# A nanobody against ribosomal protein S3ae

This site on the 30S ribosomal protein S3ae of a Candidatus Pacearchaeota archaeon posed a problem of mixed chemistry. Leucine, methionine and phenylalanine side chains lay among flexible, positively charged lysines and arginine, spread over loops, helices and strands. A binder had to cover greasy surface without leaving polar groups buried and unpaired.

Target sequence: MAEQSKKIVRKKFFDVSIPLTASKVKLYASNEQELNNRVANIDMTKNLKGKNVELKARIIYKDGKLDSELVSLIVLPSYIRRTMRRGIDYIEDSFKTSCKDAELIIKPFMITRNHISRNLRKEVRNATRKFLEGYSNIKTVKELFSELMTNKLQRSISLKVKKIYPLAFCEIRWIEVIGPPIKKKTEVQEEPVETTQ

Starting nanobody (VHH): QVQLQESGGGVVGPGGSLRLACAFSGRITDNYNLAWFRQTPGEERDFVAAINLLLGLVSYGDFVEGRFTITRDNAKNTVNLQMNFLKPEDTADYYCAAENLSSSDFEYAYWGQGTQVTVSS

A model of the two together, with the target as the first chain:
């Protein structure tokens, strides 16, 4: 019996623009619809010329157009380790907060210029968290990522914290979109948010 | 190895406009911001605007409130600051500066000599 060979489904490369980077990625798939909701990891070390950052972008296929949105930015551990030296204090935090168009998790990382007390480290950490919570609340995801990629956000943190103790290093080692924005300003009434029949 | 020179400063009435230019020389092969800062005597320098030469991303100080626009002219190797709706409080020395974002130093290492902007009251 002759077996009918399966048709070869040709895969090809599709170009997708990555926001804020002036870059495109080539994604291999049979068609554009297959790419929808795929998450692409982009090592931006070469594109940012030594700033060791990994981006994640979610691919969107809608109305015949391929596009993407940034969903995370992570500073690679190798970059963070380059800043660590024996005998320095470092300060880190991890918290959830909202911005105009998303819920985020943000993980700052800071190094003070000199050794400082545990109480002073706590003050620096708390001040950074309060600043980031307030600052993100008035910004969009795109604005926050843009400010991270140009060091504006990091400099803003450093200036605010300088009133407590000057930093030698300040970075957001992790920022990630984890959901739609939470409506914290106005408590929604009990019960009415359920899907109605 | 990066050299910066400002031009375009001057005197203007309130509500007027000026266009500052920062000529840069040298090959900027790394990830650099070019920025404008301003300073009045006895005060710290204020961040005005920056453009990332690698990515084209721009940012502004809060006080700018849409009045200034930073752009790059690749053909002339200049970064320009268009300042509109100028107020007397915009009077300052304006400096062009460059920062290598590949460095972890958080420091604008290269500075121009400055250009004076005066907004007469």
């Amino acid at each position: 019996m002759a077996e009918q060979s399966k048709k070869i489904v040709r895969k090809k490369f599709f170009d997708v623009s990555i926001p804020l980077t002036a870059s495109k990625v080539k994604l291999y798939a049979s068609n554009e619809q297959e790419l929808n909701n795929r998450v692409a990891n982009i090592d931006m070390t070469k594109n940012l010329k030594g700033k060791n950052v990994e981006l994640k972008a979610r691919i969107i296929y809608k109305d015949g157009k391929l596009d993407s949105e940034l969903v995370s930015l992570i500073v690679l551990p190798s970059y963070i380790r380059r800043t660590m030296r024996r005998g320095i204090d470092y300060i880190e935090d991890s918290f959830k907060t909202s911005c105009k168009d998303a819920e985020l998790i943000i993980k700052p990382f800071m190094i003070t210029r000199n050794h400082i007390s545990r109480n002073l480290r706590k003050e620096v950490r708390n001040a950074t968290r309060k600043f980031l919570e307030g600052y993100s609340n008035i910004k969009t995801v795109k604005e926050l990522f843009s400010e991270l990629m140009t060091n504006k956000l990091q400099r803003s943190i450093s200036l605010k914290v300088k009133k407590i103790y000057p930093l030698a290093f300040c970075e957001i080692r992790w920022i990630e979109v984890i959901g739609p924005p939470i409506k914290k300003k106005t408590e929604v009434q009990e019960e009415p948010v359920e899907t109605t029949q | 190895q990066v050299q910066l020179q400002e031009s375009g400063g001057g005197v203007v009435g309130p509500g007027g406009s000026l266009r500052l230019a920062c000529a840069f020389s040298g090959r900027i092969t790394d990830n650099y911001n070019l920025a404008w800062f301003r300073q009045t005597p006895g005060e710290e320098r204020d961040f005005v605007a920056a453009i990332n030469l690698l990515l084209g991303l721009v940012s502004y100080g809060d006080f700018v409130e849409g009045r200034f626009t930073i752009t790059r002219d690749n053909a002339k190797n200049t970064v320009n600051l268009q300042m509109n709706f100028l107020k007397p409080e915009d009077t300052a020395d304006y400096y062009c500066a460059a920062e290598n974002l590949s460095s972890s130093d958080f420091e604008y290492a290269y500075w121009g000599q400055g250009t004076q902007v005066t907004v007469s009251s």

All structures and outcomes here came from computational prediction, with no assay behind them. Numbering runs sequentially along each chain and follows no antibody scheme. Each round mutated the incumbent, the best binder so far, and was judged against it. Mutated residues always belong to the binder, and the partners they touch to the target.

## CDR2 and the target's Leu48 loop

Round 1 changed Leu54 to Gln, Leu57 to Tyr, Leu101 to Ile and Ser104 to Arg. Leu54 had rested on Leu48 and Lys49, Leu57 on Leu20, Met149 and Thr150, and Leu101 on Thr150 and Asn151, while Ser104 grazed Tyr79, Thr83 and Phe169. With these mutations, predicted affinity fell sharply. No reliable pose emerged, so the cause remained open.

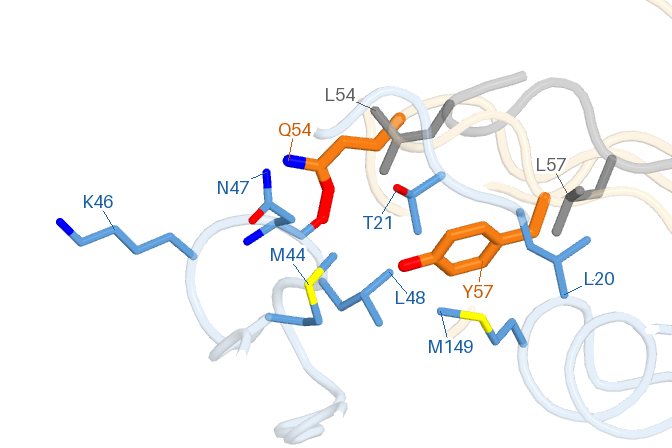
Leu57 to Tyr and Leu54 to Gln near the target's Leu20, Leu48 and Met149, with old side chains gray, new ones orange and target residues blue. Each close-up shows one of several predicted models, with close polar atoms joined by dashes; the text counts only contacts that most of the models share.

Round 2 changed only Leu54 to Asn, at the contact with Leu48 and Lys49. The computed binding outlook was strongly negative, and the variant could not be placed with confidence. In this background, a short amide apparently could not replace the leucine's nonpolar contact.

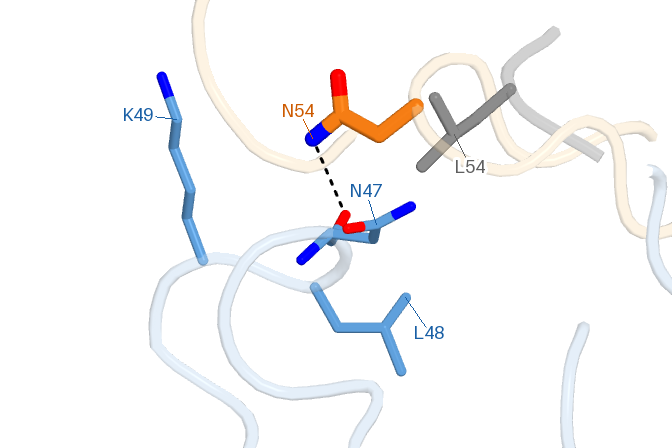
Leu54 to Asn beside the target's Asn47, Leu48 and Lys49.

Round 3 changed Leu57 to Val, shortening the side chain against Leu20, Met149 and Thr150. The predicted effect was weaker binding. The pose became uncertain, perhaps because valine reached too little of that patch in the starting arrangement.

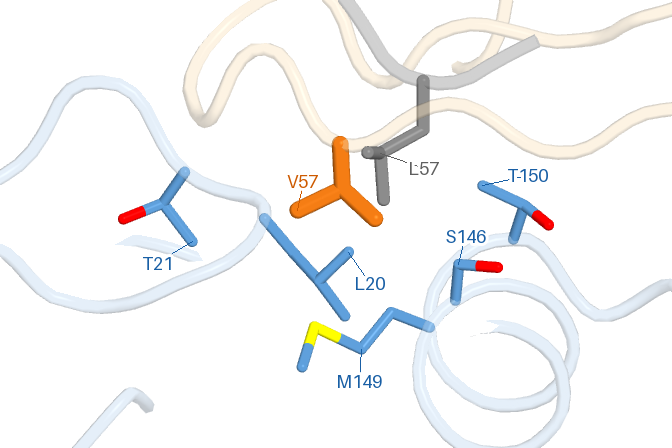
Leu57 to Val near the target's Leu20, Met149 and Thr150.

Round 4 combined Leu54 to Asn, Val58 to Thr, Leu101 to Ile and Asp105 to Gly. The leucines had met Leu48 and Lys49, and Thr150 and Asn151, respectively; the other two had no steady partner. The variant was predicted to bind far better and became the incumbent.

The pose shifted. Asn54 hydrogen-bonded to the backbone of Asn47, and Ile101 lay against Leu48 while its backbone bonded to Asn151. Thr58 and Gly105 only brushed the target. The binder's Phe37 reached Arg155 and its Ser59 bonded to Thr150, although CDR1 lost hydrogen bonds to Leu48 and Lys49. Since Asn54 alone had fared badly, the gain seemed to need the accompanying mutations.

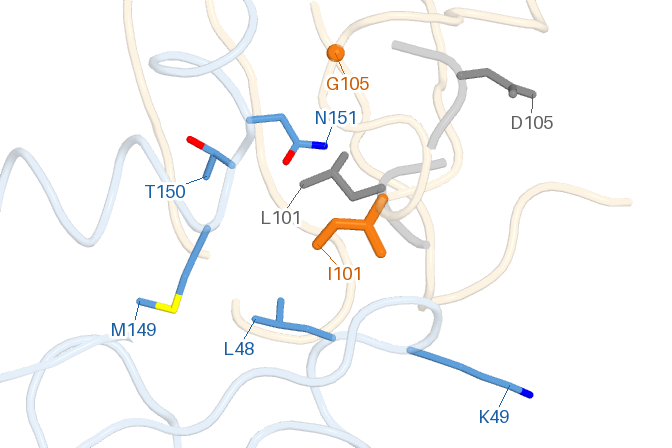
Leu101 to Ile and Asp105 to Gly near the target's Leu48, Thr150 and Asn151.

## CDR3 and the surface from Gly50 to Phe169

Round 5 changed Leu57 to Gly, Ser102 to Trp, Gly105 to Trp and Phe106 to Tyr. Leu57 had touched Leu20 and Met149, Ser102 had met Gly50 and Tyr79, and Gly105 had skimmed Asn151 and Arg155. Phe106 had covered Ser158 and the stretch from Leu167 to Cys170. Modelled affinity dropped steeply.

The binder moved again: Gly57 made a backbone bond to Leu20, Trp102 spread over Lys49 to Lys51 and Tyr79, Trp105 reached Arg113, and Tyr106 turned toward Asn151 and Gln154. The added bulk may have displaced CDR3, and the new contacts did not compensate.

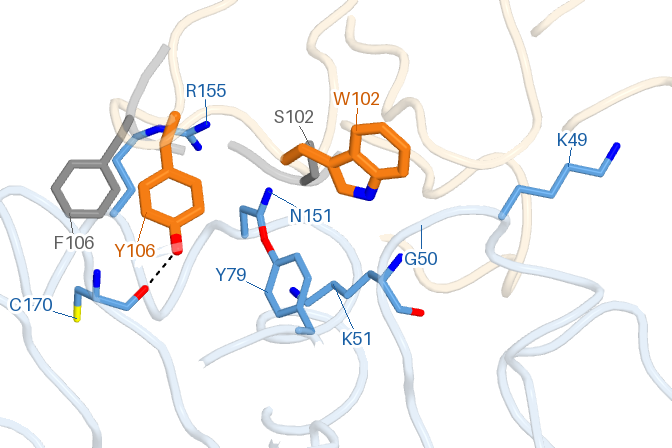
Phe106 to Tyr and Ser102 to Trp among the target's Lys49, Tyr79, Asn151 and Cys170.

Round 6 changed Asn54 to Gly, Glu99 to Arg, Asn100 to Ser and Gly105 to Ser. Asn54 had bonded to Asn47 and Glu99 to Asn151; the others had only glancing contacts. The predicted outlook for binding was much poorer, with no dependable pose. Reversing a charge near the target's Arg155 was one plausible cause.

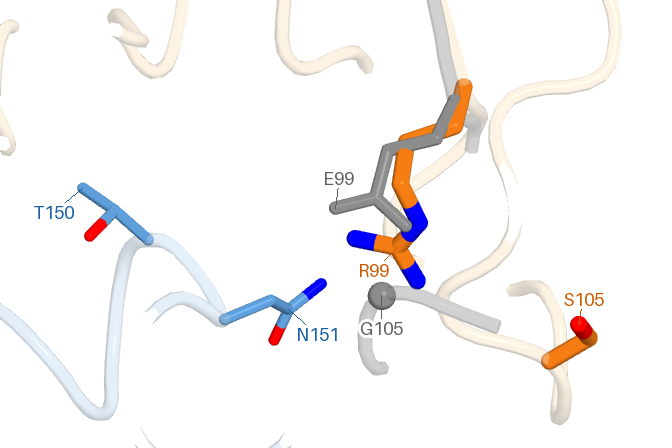
Glu99 to Arg and Gly105 to Ser, laid onto the incumbent's pose near the target's Thr150 and Asn151.

Round 7 changed Ser102 to Asp and Ser104 to Pro. Ser102 had touched Gly50 and bonded through its backbone to Tyr79, while Ser104 had bonded to Lys51 and Glu171 and touched Gln154 and Phe169. Binding was predicted to become much weaker. Asp102 kept only Gly50, and Pro104 only Phe169. Losing the hydrogen bonds probably mattered, and proline has neither a hydroxyl nor a backbone NH to offer.

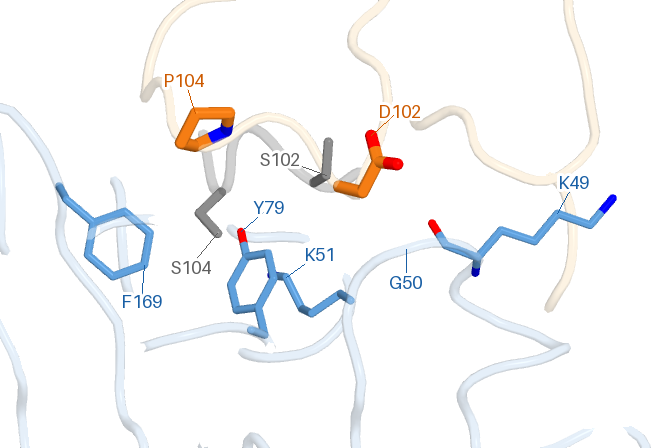
Ser104 to Pro and Ser102 to Asp near the target's Gly50, Lys51, Tyr79 and Phe169, with the old binder laid onto the new pose.

## The CDR2 and CDR3 flanks

Round 8 changed Leu55 to Val, Leu57 to Lys, Asn100 to Asp and Gly105 to Ser. Leu55 had nestled against Met44, Asn47 and Leu48, and Leu57 against Leu20 and Met149; the others were marginal contacts. Relative to the incumbent, the variant was expected to bind far worse. Its placement was unresolved, though a lysine on that nonpolar patch was a reasonable suspect.

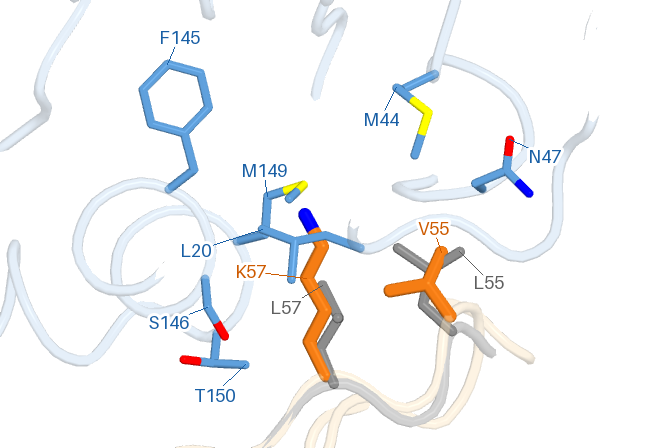
Leu57 to Lys and Leu55 to Val, laid onto the incumbent's pose near the target's Leu20, Met44 and Met149.

Round 9 changed Asn54 to Phe and Thr58 to Arg. Asn54 had bonded to the Asn47 backbone, and Thr58 had grazed Ser146 and Thr150. Predicted affinity fell. Phe54 leaned on Met44 and Asn47 but could not make the side-chain hydrogen bond, a possibly poor trade, and Arg58 remained peripheral.

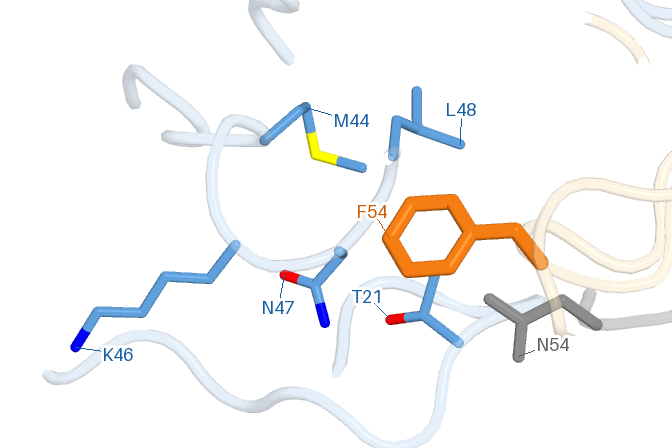
Asn54 to Phe near the target's Met44, Asn47 and Leu48.

Round 10 changed Ser59 to Gln and Phe106 to Thr. Ser59 had bonded to Thr150 and touched Lys152, and Phe106 had covered the patch around Phe169. The modelled binding outlook was strongly negative, and no trustworthy complex formed. Either crowding at position 59 or lost nonpolar cover at 106 could have been responsible.

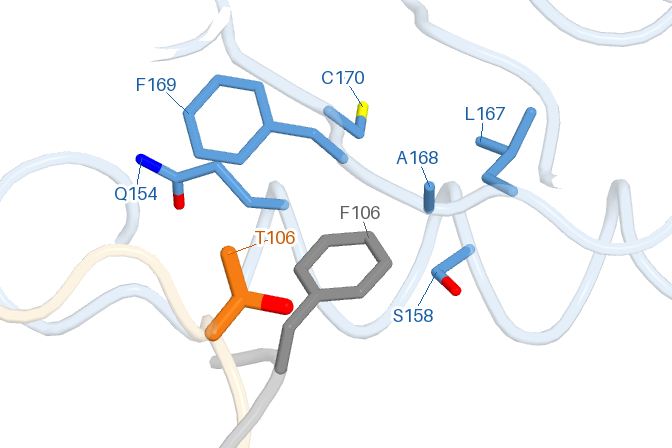
Phe106 to Thr, laid onto the incumbent's pose near the target's Ser158, Ala168 and Phe169.

Round 11 reverted Ile101 to Leu, where isoleucine had touched Leu48 and bonded through its backbone to Asn151. The predicted effect was far weaker binding, with no settled pose. Because the two are isomers, shape presumably mattered: in this background, isoleucine's branch near the backbone may have steadied the loop against Leu48.

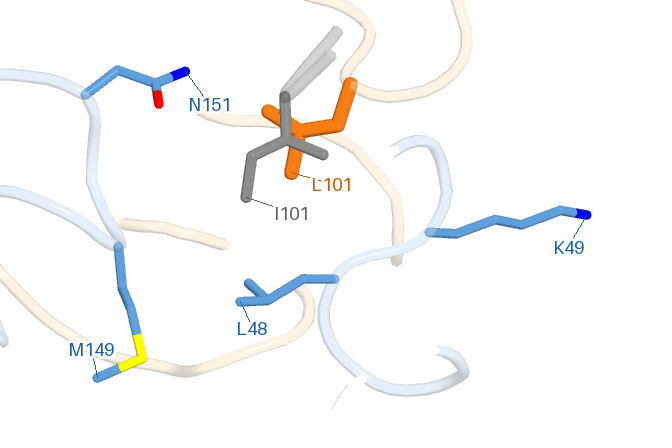
Ile101 to Leu, laid onto the incumbent's pose near the target's Leu48 and Asn151.

Round 12 changed Asn54 to Gly, Glu99 to Gln, Gly105 to Asp and Phe106 to Ser. The old residues had engaged Asn47, Asn151, the edge of Arg155 and the Phe169 patch, respectively. The variant was predicted to bind far worse and could not be positioned reliably. Several contacts were altered together, so none could be singled out.

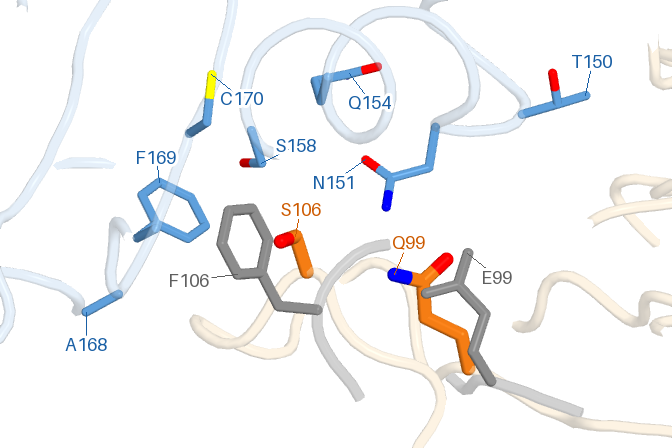
Phe106 to Ser and Glu99 to Gln near the target's Asn151, Ala168 and Phe169.

## CDR1 and CDR2 at Lys49 and Met149

Round 13 changed Asn31 to Arg and Ala109 to Asp. Asn31 had rested against Lys49, and Ala109 had no steady partner. Predicted affinity rose, and this variant became the incumbent. Arg31 still lay against Lys49 and Asp109 found no lasting contact, so the contacts did not explain the gain.

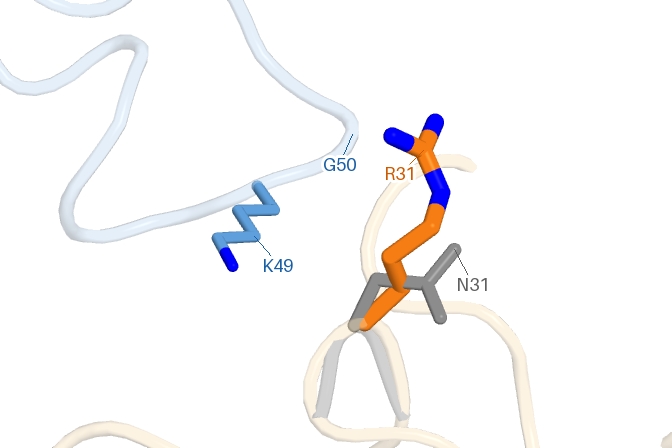
Asn31 to Arg beside the target's Lys49 and Gly50.

Round 14 changed Leu57 to Val again, with the leucine now touching Leu20 and Met149. The computed binding outlook was positive, and the mutation was carried forward. Val57 kept both partners and added Ser146. The binder's Asn33 and Ser59 gained contacts with Thr150 and Glu147, while its Tyr60 lost a backbone bond to Lys152. The contrast with round 3 suggested that the smaller side chain suited the shifted pose, perhaps by letting CDR2 sit closer to the helix.

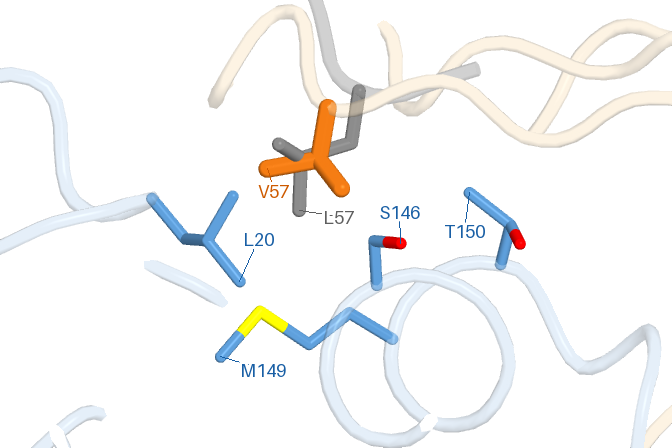
Leu57 to Val among the target's Leu20, Ser146 and Met149.

## The Phe169 strand and its surroundings

Round 15 changed Asp30 to Trp, Asn54 to Thr, Ser104 to Trp and Phe106 to Asn. Asp30 had formed a salt bridge with Lys49, Asn54 had bonded to the Lys46 and Asn47 backbone, Ser104 had bonded to Lys51 and Glu171, and Phe106 had covered the Phe169 patch. Binding was predicted to weaken greatly.

Trp30 scarcely reached Lys49, Thr54 merely touched Asn47, and Asn106 kept only Ser158. Trp104 found Ile111, Ala168 and Phe169, but this apparently could not offset the lost polar bonds and phenyl ring.

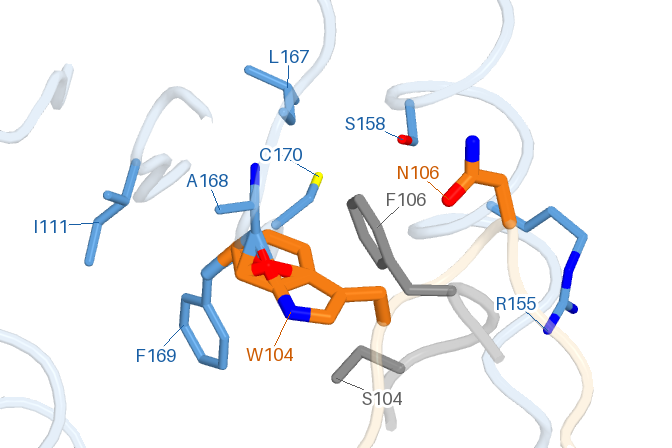
Ser104 to Trp and Phe106 to Asn near the target's Ile111, Ser158 and Phe169.

Round 16 changed Phe106 to Leu, at the contact with Ser158 and Leu167 to Cys170. The variant was expected to bind about as well as the incumbent, which stayed. Leu106 retained Ala168 and Phe169, the binder's Ser104 gained a bond to the Cys170 backbone, and its Ser102 lost the one to Tyr79. Nonpolar cover seemed to matter more here than aromaticity.

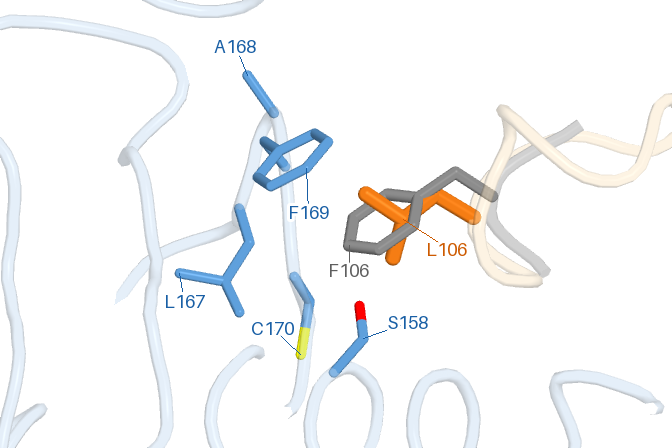
Phe106 to Leu near the target's Ser158, Ala168 and Phe169.

Round 17 changed Ser102 to Phe, where the serine's backbone had bonded to Tyr79. Modelled affinity declined. Phe102 touched Gly50, Lys51 and Tyr79, but that bond disappeared, as did the salt bridge from the binder's Asp30 to Lys49. The ring may have disturbed the fit around the target's loop.

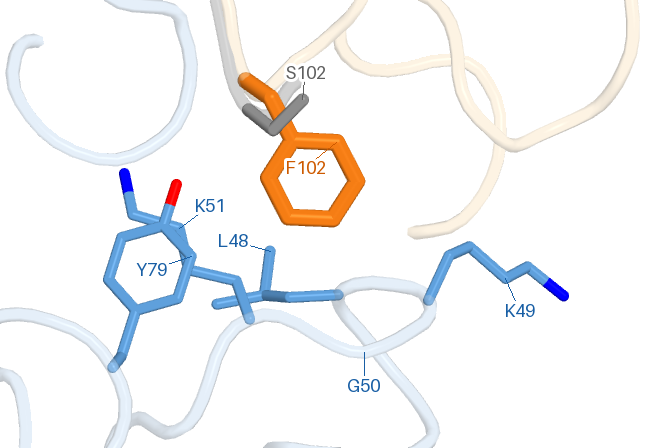
Ser102 to Phe near the target's Gly50, Lys51 and Tyr79.

Round 18 changed Phe106 to Glu and Tyr108 to Glu. Phe106 had covered the Phe169 patch, and Tyr108 had brushed Arg155. The predicted binding outlook was negative. Glu108 and the binder's Glu99 both formed salt bridges with Arg155, but Glu106 only grazed Ala168. The new charge pairs probably did not repay the lost nonpolar contact.

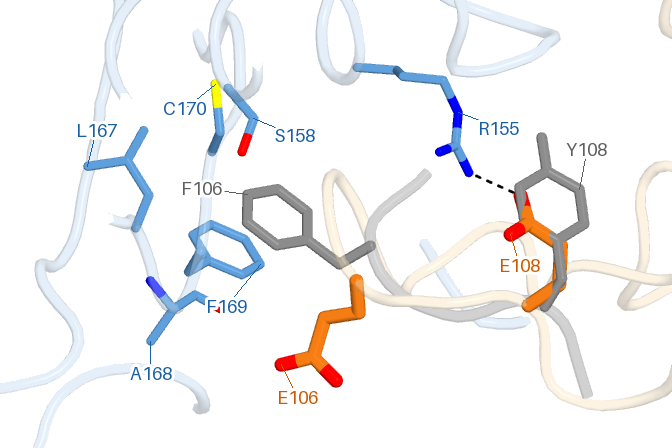
Phe106 to Glu and Tyr108 to Glu near the target's Arg155, Ala168 and Phe169.

## The whole interface

The best design came from round 14 and was predicted to bind far better than the start, with a confidently modelled interface. It carried Asn31 to Arg, Leu54 to Asn, Leu57 to Val, Val58 to Thr, Leu101 to Ile, Asp105 to Gly and Ala109 to Asp.

Its sequence: QVQLQESGGGVVGPGGSLRLACAFSGRITDRYNLAWFRQTPGEERDFVAAINLNLGVTSYGDFVEGRFTITRDNAKNTVNLQMNFLKPEDTADYYCAAENISSSGFEYDYWGQGTQVTVSS

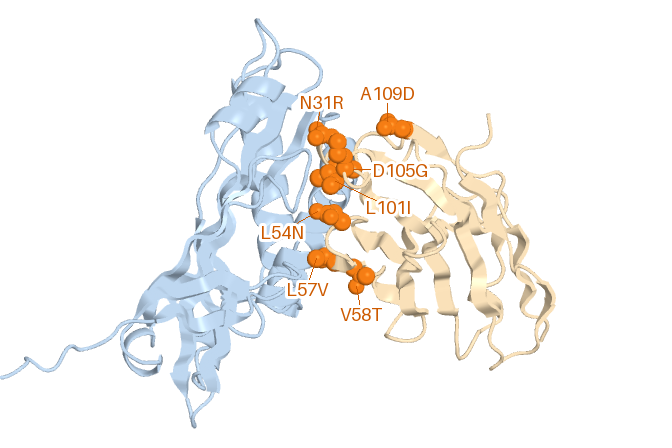
The final complex, with the target pale blue, the binder pale orange and side chains that differ from the start as orange spheres.

The predictions favored nonpolar binder side chains at three places: Leu55 and Ile101 around the target's Leu48, Val57 against Leu20 and Met149, and Phe106 or leucine over Ala168 and Phe169. Ile101 had the clearest individual support, while Leu55 was never tested alone.

Around these, the favored design used compact polar residues: Asp30 paired with the target's Lys49, Asn54 with the Lys46 and Asn47 backbone, Ser59 with Thr150, Glu99 with Asn151, Ser102 with Tyr79, and Ser104 with Lys51 and Glu171. Asn54 and Val57 were favored only in the shifted pose.

The predictions argued against leucine at 101 in that pose and against bulk at 102. They also disfavored variants with large residues at 104, polar ones at 106, lysine at 57 or replacements for Gly105, though these were seen only in combinations. Extra contacts or salt bridges seemed a poor exchange for an existing close fit.